Substitutions in a nanobody against a YlbF family regulator

The target is a YlbF family regulator from Bacillota: MNAYDKGTELARALKESDEFKALGKARRELDTDAGARDMVKDFLRKQMEMQIEVMSGKADVKAKQDSLQKLGELLSLNARARDYISAYFRFQQVMQDIYKMIGDAVGEGMDPFAEK

The starting nanobody, numbered sequentially along the chain: DVQLVESGGGLVNPGGSLRLSCAASGRSLSKDDFGWFRQAPGKEREFVVAINNKGKTYDAVSLEGRFTISRDNAKNTVYLQINSLRPEDTAVYYCASLELFNLPDGLPIYFPEYWGQGTLVTVSS

Computed backbone of the complex, before any changes:
């Protein structure tokens, strides 16, 4: 048995997970509301931009975090957008947990994942 | 639904400490995330600290670690310990139930669901 066989089993388990099923359901609902989908895309784009700025050590992280949080609060007034963002980050947390498990297991020298 | 009641506010001297309590009812605390927020006179409400359902905590960077959240699921209560109080900490403090998520950079994103009515903390100048 090799790592690729276990990777296939993991992928199947992820696709069958409650978190992934909730994400799929939320995505189908989001696709019925172009306004909600645009809000989600804008939020996720800004979140990714902030992530890059934090990694680069930029000084004004708090102002960027506050701006992102305010955008998230406006987004959450739309039930479809809120449901999608909630499901998205829950599944992302599952993925981060798995990445951490793998990183811990393969030992020193691996630094792609900071503790969250 | 969840009902939240804060207590423990009052008048304190600069440099003092205060412990606020947030009693939760309506359902078990163990699966919910919680946070403390504050609103000073004439200012917008701001995030102070949060704790997720697994006990991980998140602080506002500007508060220099003077604020510590904890939870006691057996008592269905969330606490805020405030140390080294300053006049600028004067505010109404709110407990909230949240849906809390980690960003990859360790910063939280939260979606408040239920709010308490607040408890006033006044730090003499």
């Amino acid at each position: 048995m090799n790592a690729y066989d276990k990777g296939t089993e993991l992928a199947r388990a992820l696709k069958e997970s409650d978190e992934f099923k909730a994400l799929g359901k939320a995505r189908r609902e989001l696709d019925t509301d172009a306004g909600a989908r645009d809000m989600v895309k804008d939020f996720l784009r800004k979140q990714m931009e902030m992530q890059i700025e934090v990694m680069s050590g930029k000084a004004d992280v708090k102002a960027k975090q506050d701006s992102l949080q305010k955008l998230g609060e406006l987004l959450s007034l739309n039930a479809r957008a809120r449901d999608y963002i909630s499901a998205y980050f829950r599944f992302q947390q599952v993925m981060q947990d798995i990445y951490k498990m793998i990183g811990d297991a393969v030992g020193e020298g691996m630094d792609p994942f900071a503790e969250k | 639904d969840v009902q939240l009641v804060e207590s423990g506010g009052g008048l304190v001297n600069p440099g003092g400490s205060l412990r606020l309590s947030c009693a939760a009812s309506g359902r078990s605390l163990s699966k919910d995330d919680f946070g403390w927020f504050r609103q000073a006179p004439g200012k917008e409400r701001e995030f102070v600290v949060a704790i997720n359902n697994k006990g991980k905590t998140y602080d506002a960077v500007s508060l220099e670690g003077r604020f510590t959240i904890s939870r006691d699921n057996a008592k269905n209560t969330v606490y805020l310990q405030i140390n080294s109080l300053r006049p600028e900490d004067t505010a109404v403090y709110y407990c909230a139930s949240l849906e809390l998520f980690n960003l990859p950079d360790g910063l939280p994103i939260y979606f408040p669901e239920y709010w308490g009515q607040g408890t006033l903390v006044t730090v003499s100048s």

Every structure and every statement about binding here is a prediction from a computed model of the interface, not a measurement.

Round 1 tests G106→W in the nanobody's CDR3 loop, where the glycine has no lasting contact with the target. Predicted binding is reduced, and the variant cannot be placed on the target with confidence. The loop may lack room for a tryptophan here, or may need glycine's flexibility.

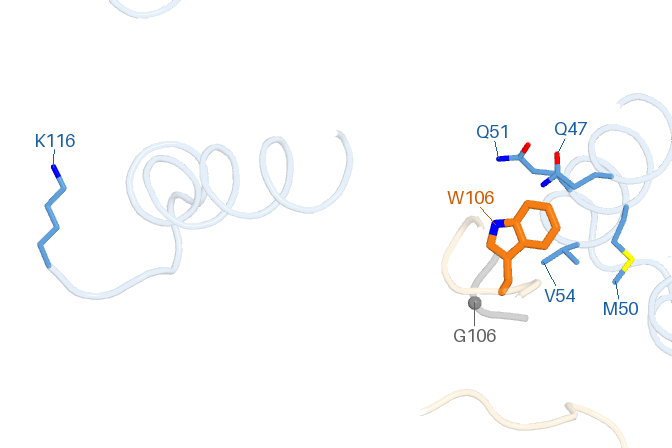
G106→W near target Q47, M50, Q51, V54 and K116, with the old side chain gray, the new one orange and target residues blue. These views use one predicted model apiece and draw its polar contacts as dashes; the discussion ignores those that don't recur across predictions.

Round 2 combines L107→G/E113→D, both in CDR3. The leucine lies against target M50, V61 and Q65, while the glutamate only grazes target R82. The pair is predicted to bind more tightly and becomes the incumbent. G107 hydrogen-bonds to Q65 through its backbone, and D113 forms a salt bridge with R82. Nanobody E99 also pairs with R82 and nanobody D105 meets target Q51, although nanobody F111 loses its backbone bond to R82. Better charge pairing plausibly helps, but this round cannot divide the credit between the substitutions.

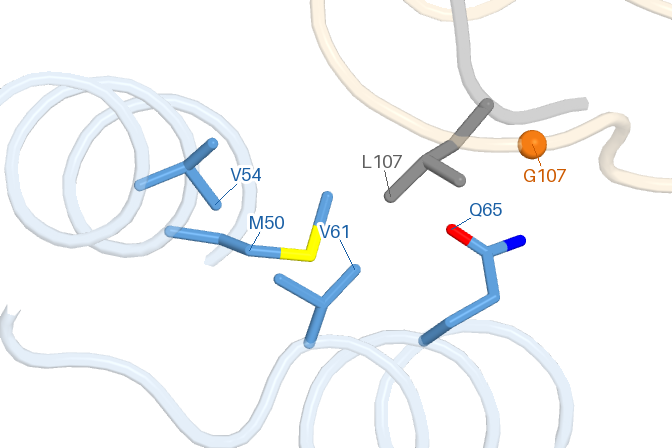
L107→G with target M50, V54, V61 and Q65.

Round 3 makes L103→V/I109→E. In the incumbent, L103 rests against target Q47 and F89, and I109 against target L68 and Q69. The variant ranks far lower and yields no reliable model of the complex. Valine shortens a hydrophobic side chain and glutamate brings a charge beside a target leucine, so either could be responsible.

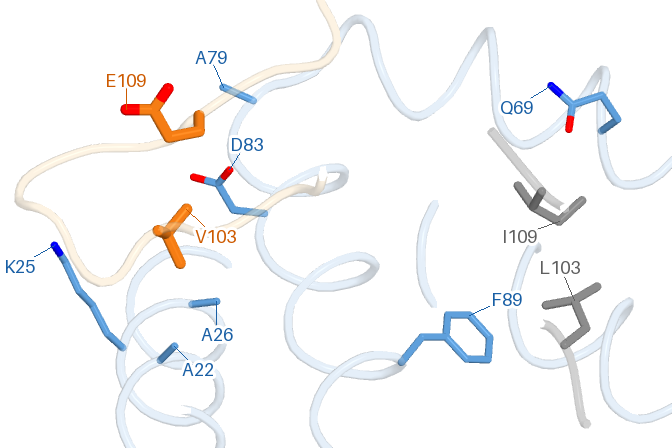
L103→V/I109→E laid onto the incumbent's pose, with target A22, K25, A26, Q69, A79, D83 and F89.

Round 4 tries P112→Y, replacing a CDR3 proline that just brushes target E73 and R82. The substitution is predicted to weaken binding, even though the tyrosine lies against E73 and hydrogen-bonds to it. The new contacts do not explain the loss. Proline's restraint on the backbone may be worth more than an added polar bond.

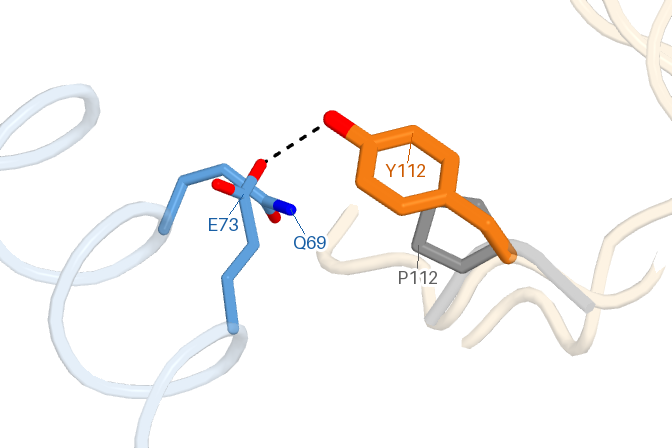
P112→Y with target Q69 and E73.

Round 5 turns to E99→L. This CDR3 glutamate forms salt bridges with target R82 and R90 and a hydrogen bond with target S86. Predicted binding is sharply reduced, and no convincing bound arrangement emerges. Leucine can neither balance the arginines' charge nor accept a hydrogen bond, which suggests that the carboxylate anchors the loop.

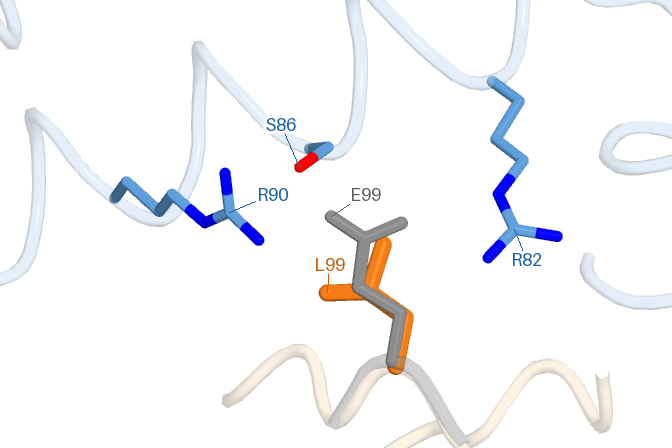
E99→L laid onto the incumbent's pose, with target R82, S86 and R90.

Round 6 applies D113→E, restoring the original residue where aspartate makes a salt bridge with target R82. The variant is predicted to bind more weakly. Glutamate touches R82 without forming the bridge. The backbones of nanobody F111 and P112 bond to R82 instead, and G107 loses its bond to target Q65. This comparison isolates a benefit of D113, whose shorter side chain seems to put the same charge in a better place.

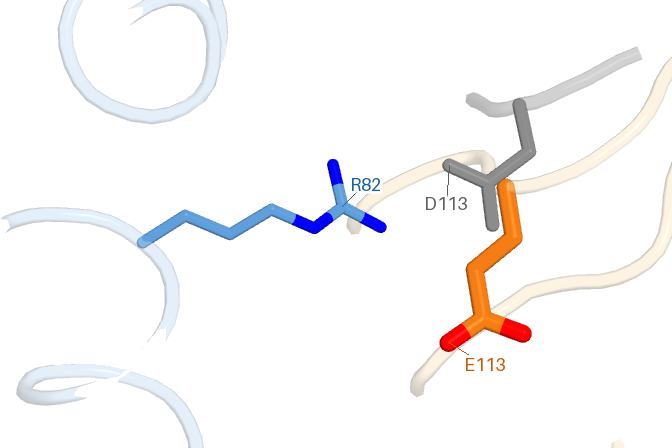
D113→E with target R82.

Round 7 makes L100→I at a CDR3 position with no persistent target contact. Predicted binding is unchanged, and the incumbent stays. Isoleucine does not engage the target either. Nearby contacts shift, with nanobody I109 reaching target F43 and G107 releasing target Q65, but the changes appear to be minor or to cancel out.

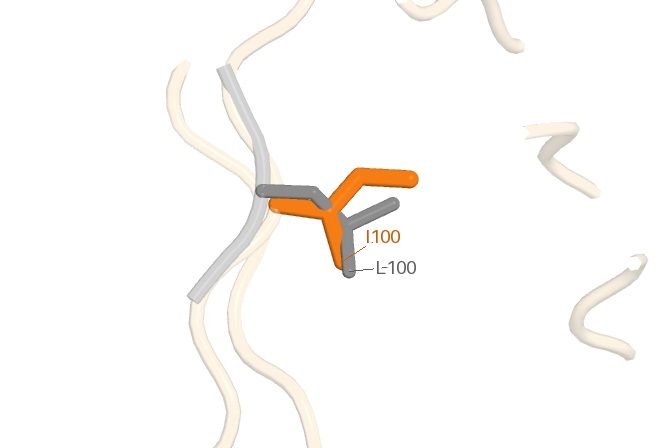
L100→I, with no target residue close enough to draw.

Round 8 tests P108→F, where the CDR3 proline's backbone hydrogen-bonds to target Q65. Predicted binding is improved, and F108 is carried forward. The backbone bond survives, but the ring makes no steady target contact of its own. Elsewhere, nanobody N102 gains a hydrogen bond to target Q93, P104 reaches target Q92, and I109 trades target L68 for F43, while G107 lets go of Q65. The benefit may therefore be indirect, with the loop settling differently once the proline is gone.

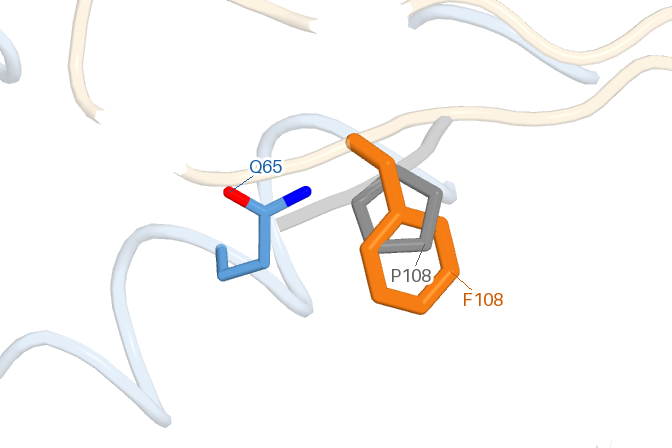
P108→F with target Q65.

Round 9 introduces F101→L in CDR3. The phenylalanine sits against target S86, F89 and R90. The variant ranks higher and takes over as the incumbent. Leucine keeps S86 and R90 and exchanges F89 for target I85, while nanobody P104 loses touch with target Q92. A smaller, branched hydrophobic side chain probably fits this stretch of helix better than a flat ring.

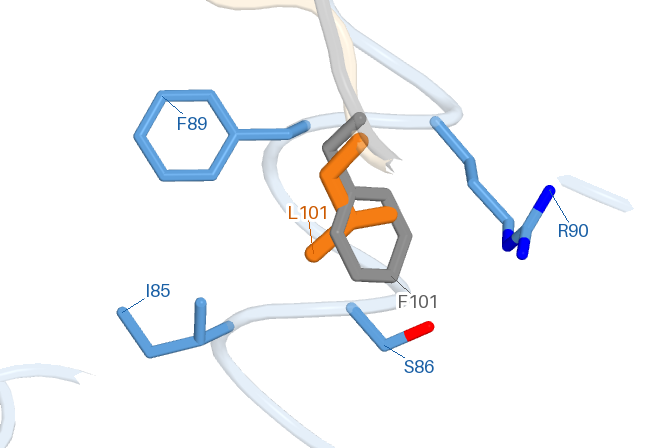
F101→L with target I85, S86, F89 and R90.

Round 10 moves to CDR1 with S28→T, at a serine that has no stable contact with the target. The variant ranks about level with the incumbent and is not kept. Threonine also stays clear of the target, so its extra methyl group presumably has nothing to act on.

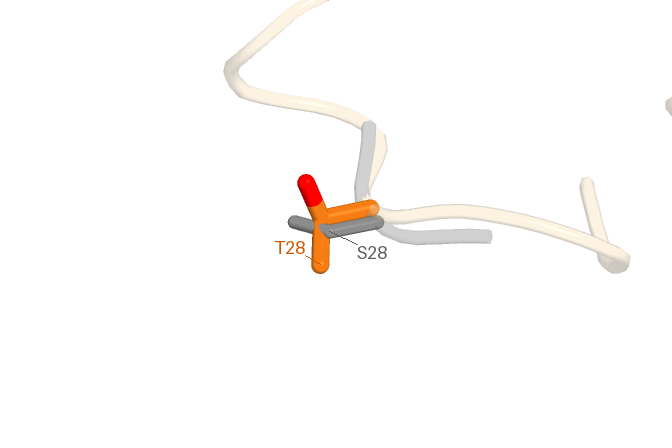
S28→T, with no target residue near enough to show.

Round 11 tries I109→L, where the isoleucine now touches target F43 and Q69. Predicted binding holds steady, so I109 remains. Leucine contacts target F43 and L68. Nanobody S62 also meets target K62, while nanobody L103 and F111 lose target Q47 and I85, respectively. The site seems to accept either branching pattern in a hydrophobic side chain of this size.

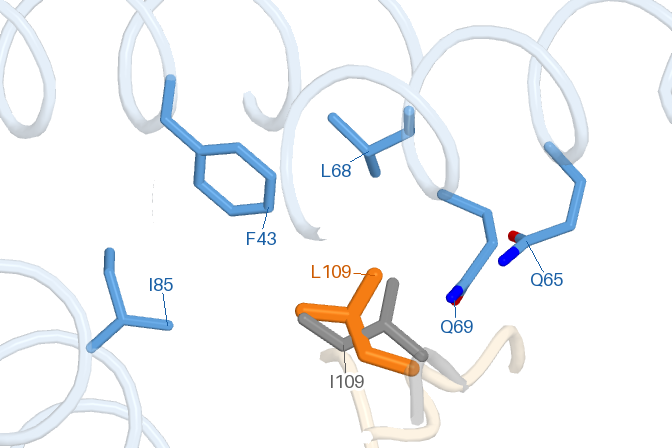
I109→L with target F43, Q65, L68, Q69 and I85.

Round 12 makes F111→L, replacing a CDR3 ring that spans target G72, S76, R82 and I85. The substitution is predicted to diminish binding. Leucine keeps G72 and R82 but no longer reaches S76 or I85, and new backbone bonds from L111 and P112 to R82 do not make up the difference. Because a target glycine has no side chain, G72 probably leaves a shallow surface that a broad ring covers better. The same swap can thus help at one position and hurt at another.

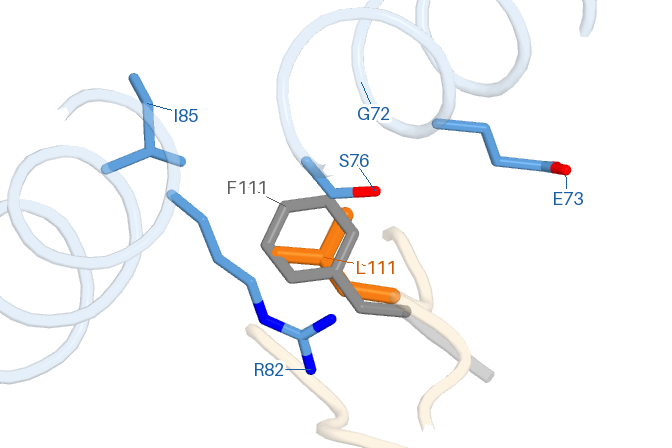
F111→L with target G72, E73, S76, R82 and I85.

Round 13 tests I109→S, again at the isoleucine lying against target F43 and Q69. The variant is predicted to bind far more weakly, and its position on the target is uncertain. Serine is small and polar, and would likely leave the patch around target F43 and L68 uncovered. Together with the tolerated leucine, this points to a need for nonpolar bulk. It also makes glutamate a plausible, though unproven, cause of the drop in round 3.

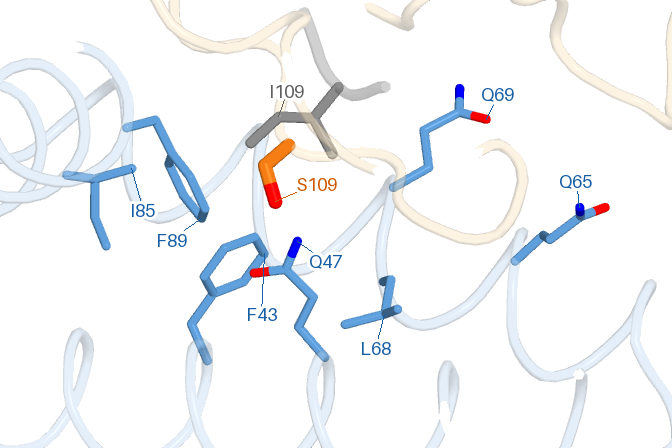
I109→S with target F43, Q47, Q65, L68, Q69, I85 and F89.

Round 14 combines L101→R/F111→E. The leucine touches target I85, S86 and R90, and the phenylalanine covers target G72, S76, R82 and I85. Predicted binding is greatly reduced, with no dependable placement of the nanobody. Both substitutions put a charge where a hydrophobic group sat, and the arginine could also be repelled by R90. Their separate effects cannot be told apart.

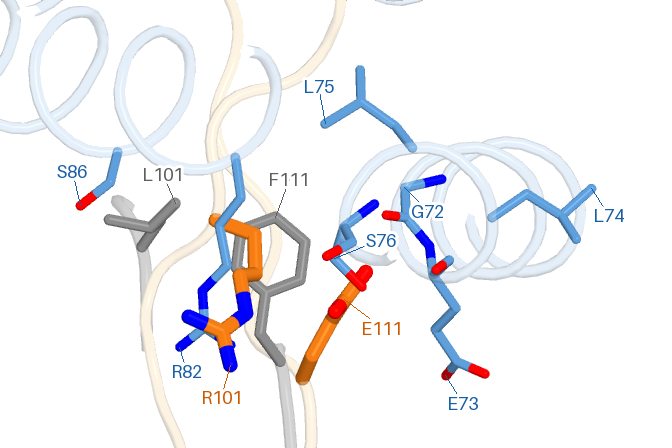
L101→R/F111→E laid onto the incumbent's pose, with target G72, E73, L74, L75, S76, R82 and S86.

Round 15 tries L101→Y, replacing the leucine that rests against target I85, S86 and R90. The variant ranks much lower. Tyrosine contacts S86, F89 and R90, as phenylalanine did, and adds a hydrogen bond to R90. Nanobody P104 and D105 gain contacts with target Q47 and M50, respectively, but E99 loses its salt bridge and its packing with R90. Since phenylalanine coexisted with that bridge, the hydroxyl may be drawing R90 away from a more valuable partner.

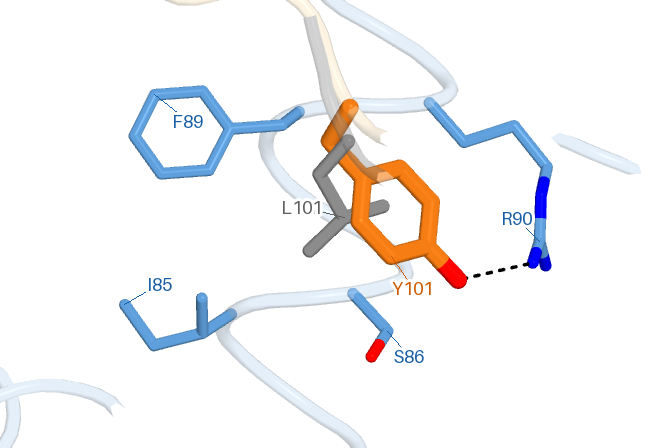
L101→Y with target I85, S86, F89 and R90.

The best design is the incumbent from round 9, carrying F101→L/L107→G/P108→F/E113→D. It ranks far higher than the starting nanobody, and its interface is predicted with confidence.

Its sequence is: DVQLVESGGGLVNPGGSLRLSCAASGRSLSKDDFGWFRQAPGKEREFVVAINNKGKTYDAVSLEGRFTISRDNAKNTVYLQINSLRPEDTAVYYCASLELLNLPDGGFIYFPDYWGQGTLVTVSS

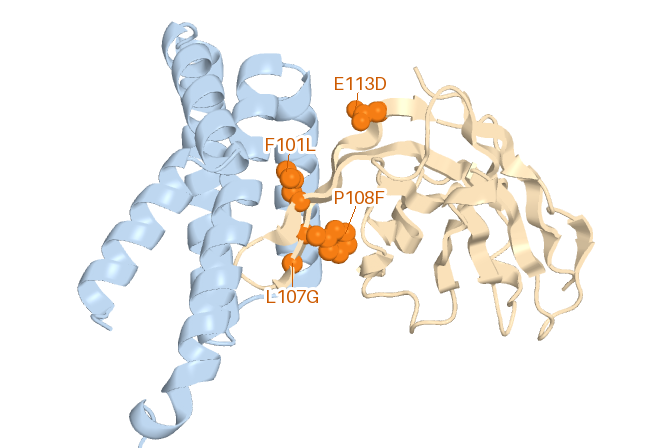
The whole final complex, with the target pale blue, the nanobody pale orange and the side chains that differ from the start as orange spheres.

The predictions favor a CDR3 that pairs acidic residues with the target's arginines and lays hydrophobic side chains along its helices. On the nanobody, position 99 favors glutamate, which links target R82, S86 and R90, and position 113 favors aspartate over glutamate against R82. Position 101 does best with leucine against target I85, S86 and R90. Position 109 takes isoleucine or leucine beside target F43, and position 111 prefers phenylalanine over the surface around target G72.

Supporting contacts in the model come from nanobody L103 against target Q47 and F89, from N102 bonding to target Q93, and from the backbones of F108 and Y110 bonding to target Q65 and Q69. Phenylalanine ranks above proline at 108, probably through loop shape, while G107 is supported only in combination with D113.

The predictions argue against removing the charge at 99, placing a small polar residue at 109, shrinking the ring at 111, or introducing tryptophan at 106 or tyrosine at 101 or 112. Charges at the hydrophobic positions also look unfavorable, though they were tried only in paired substitutions. Conservative changes at 28 and 100, which lack steady target contact, offer no predicted gain, and a new hydrogen bond is a poor trade when it costs an existing salt bridge.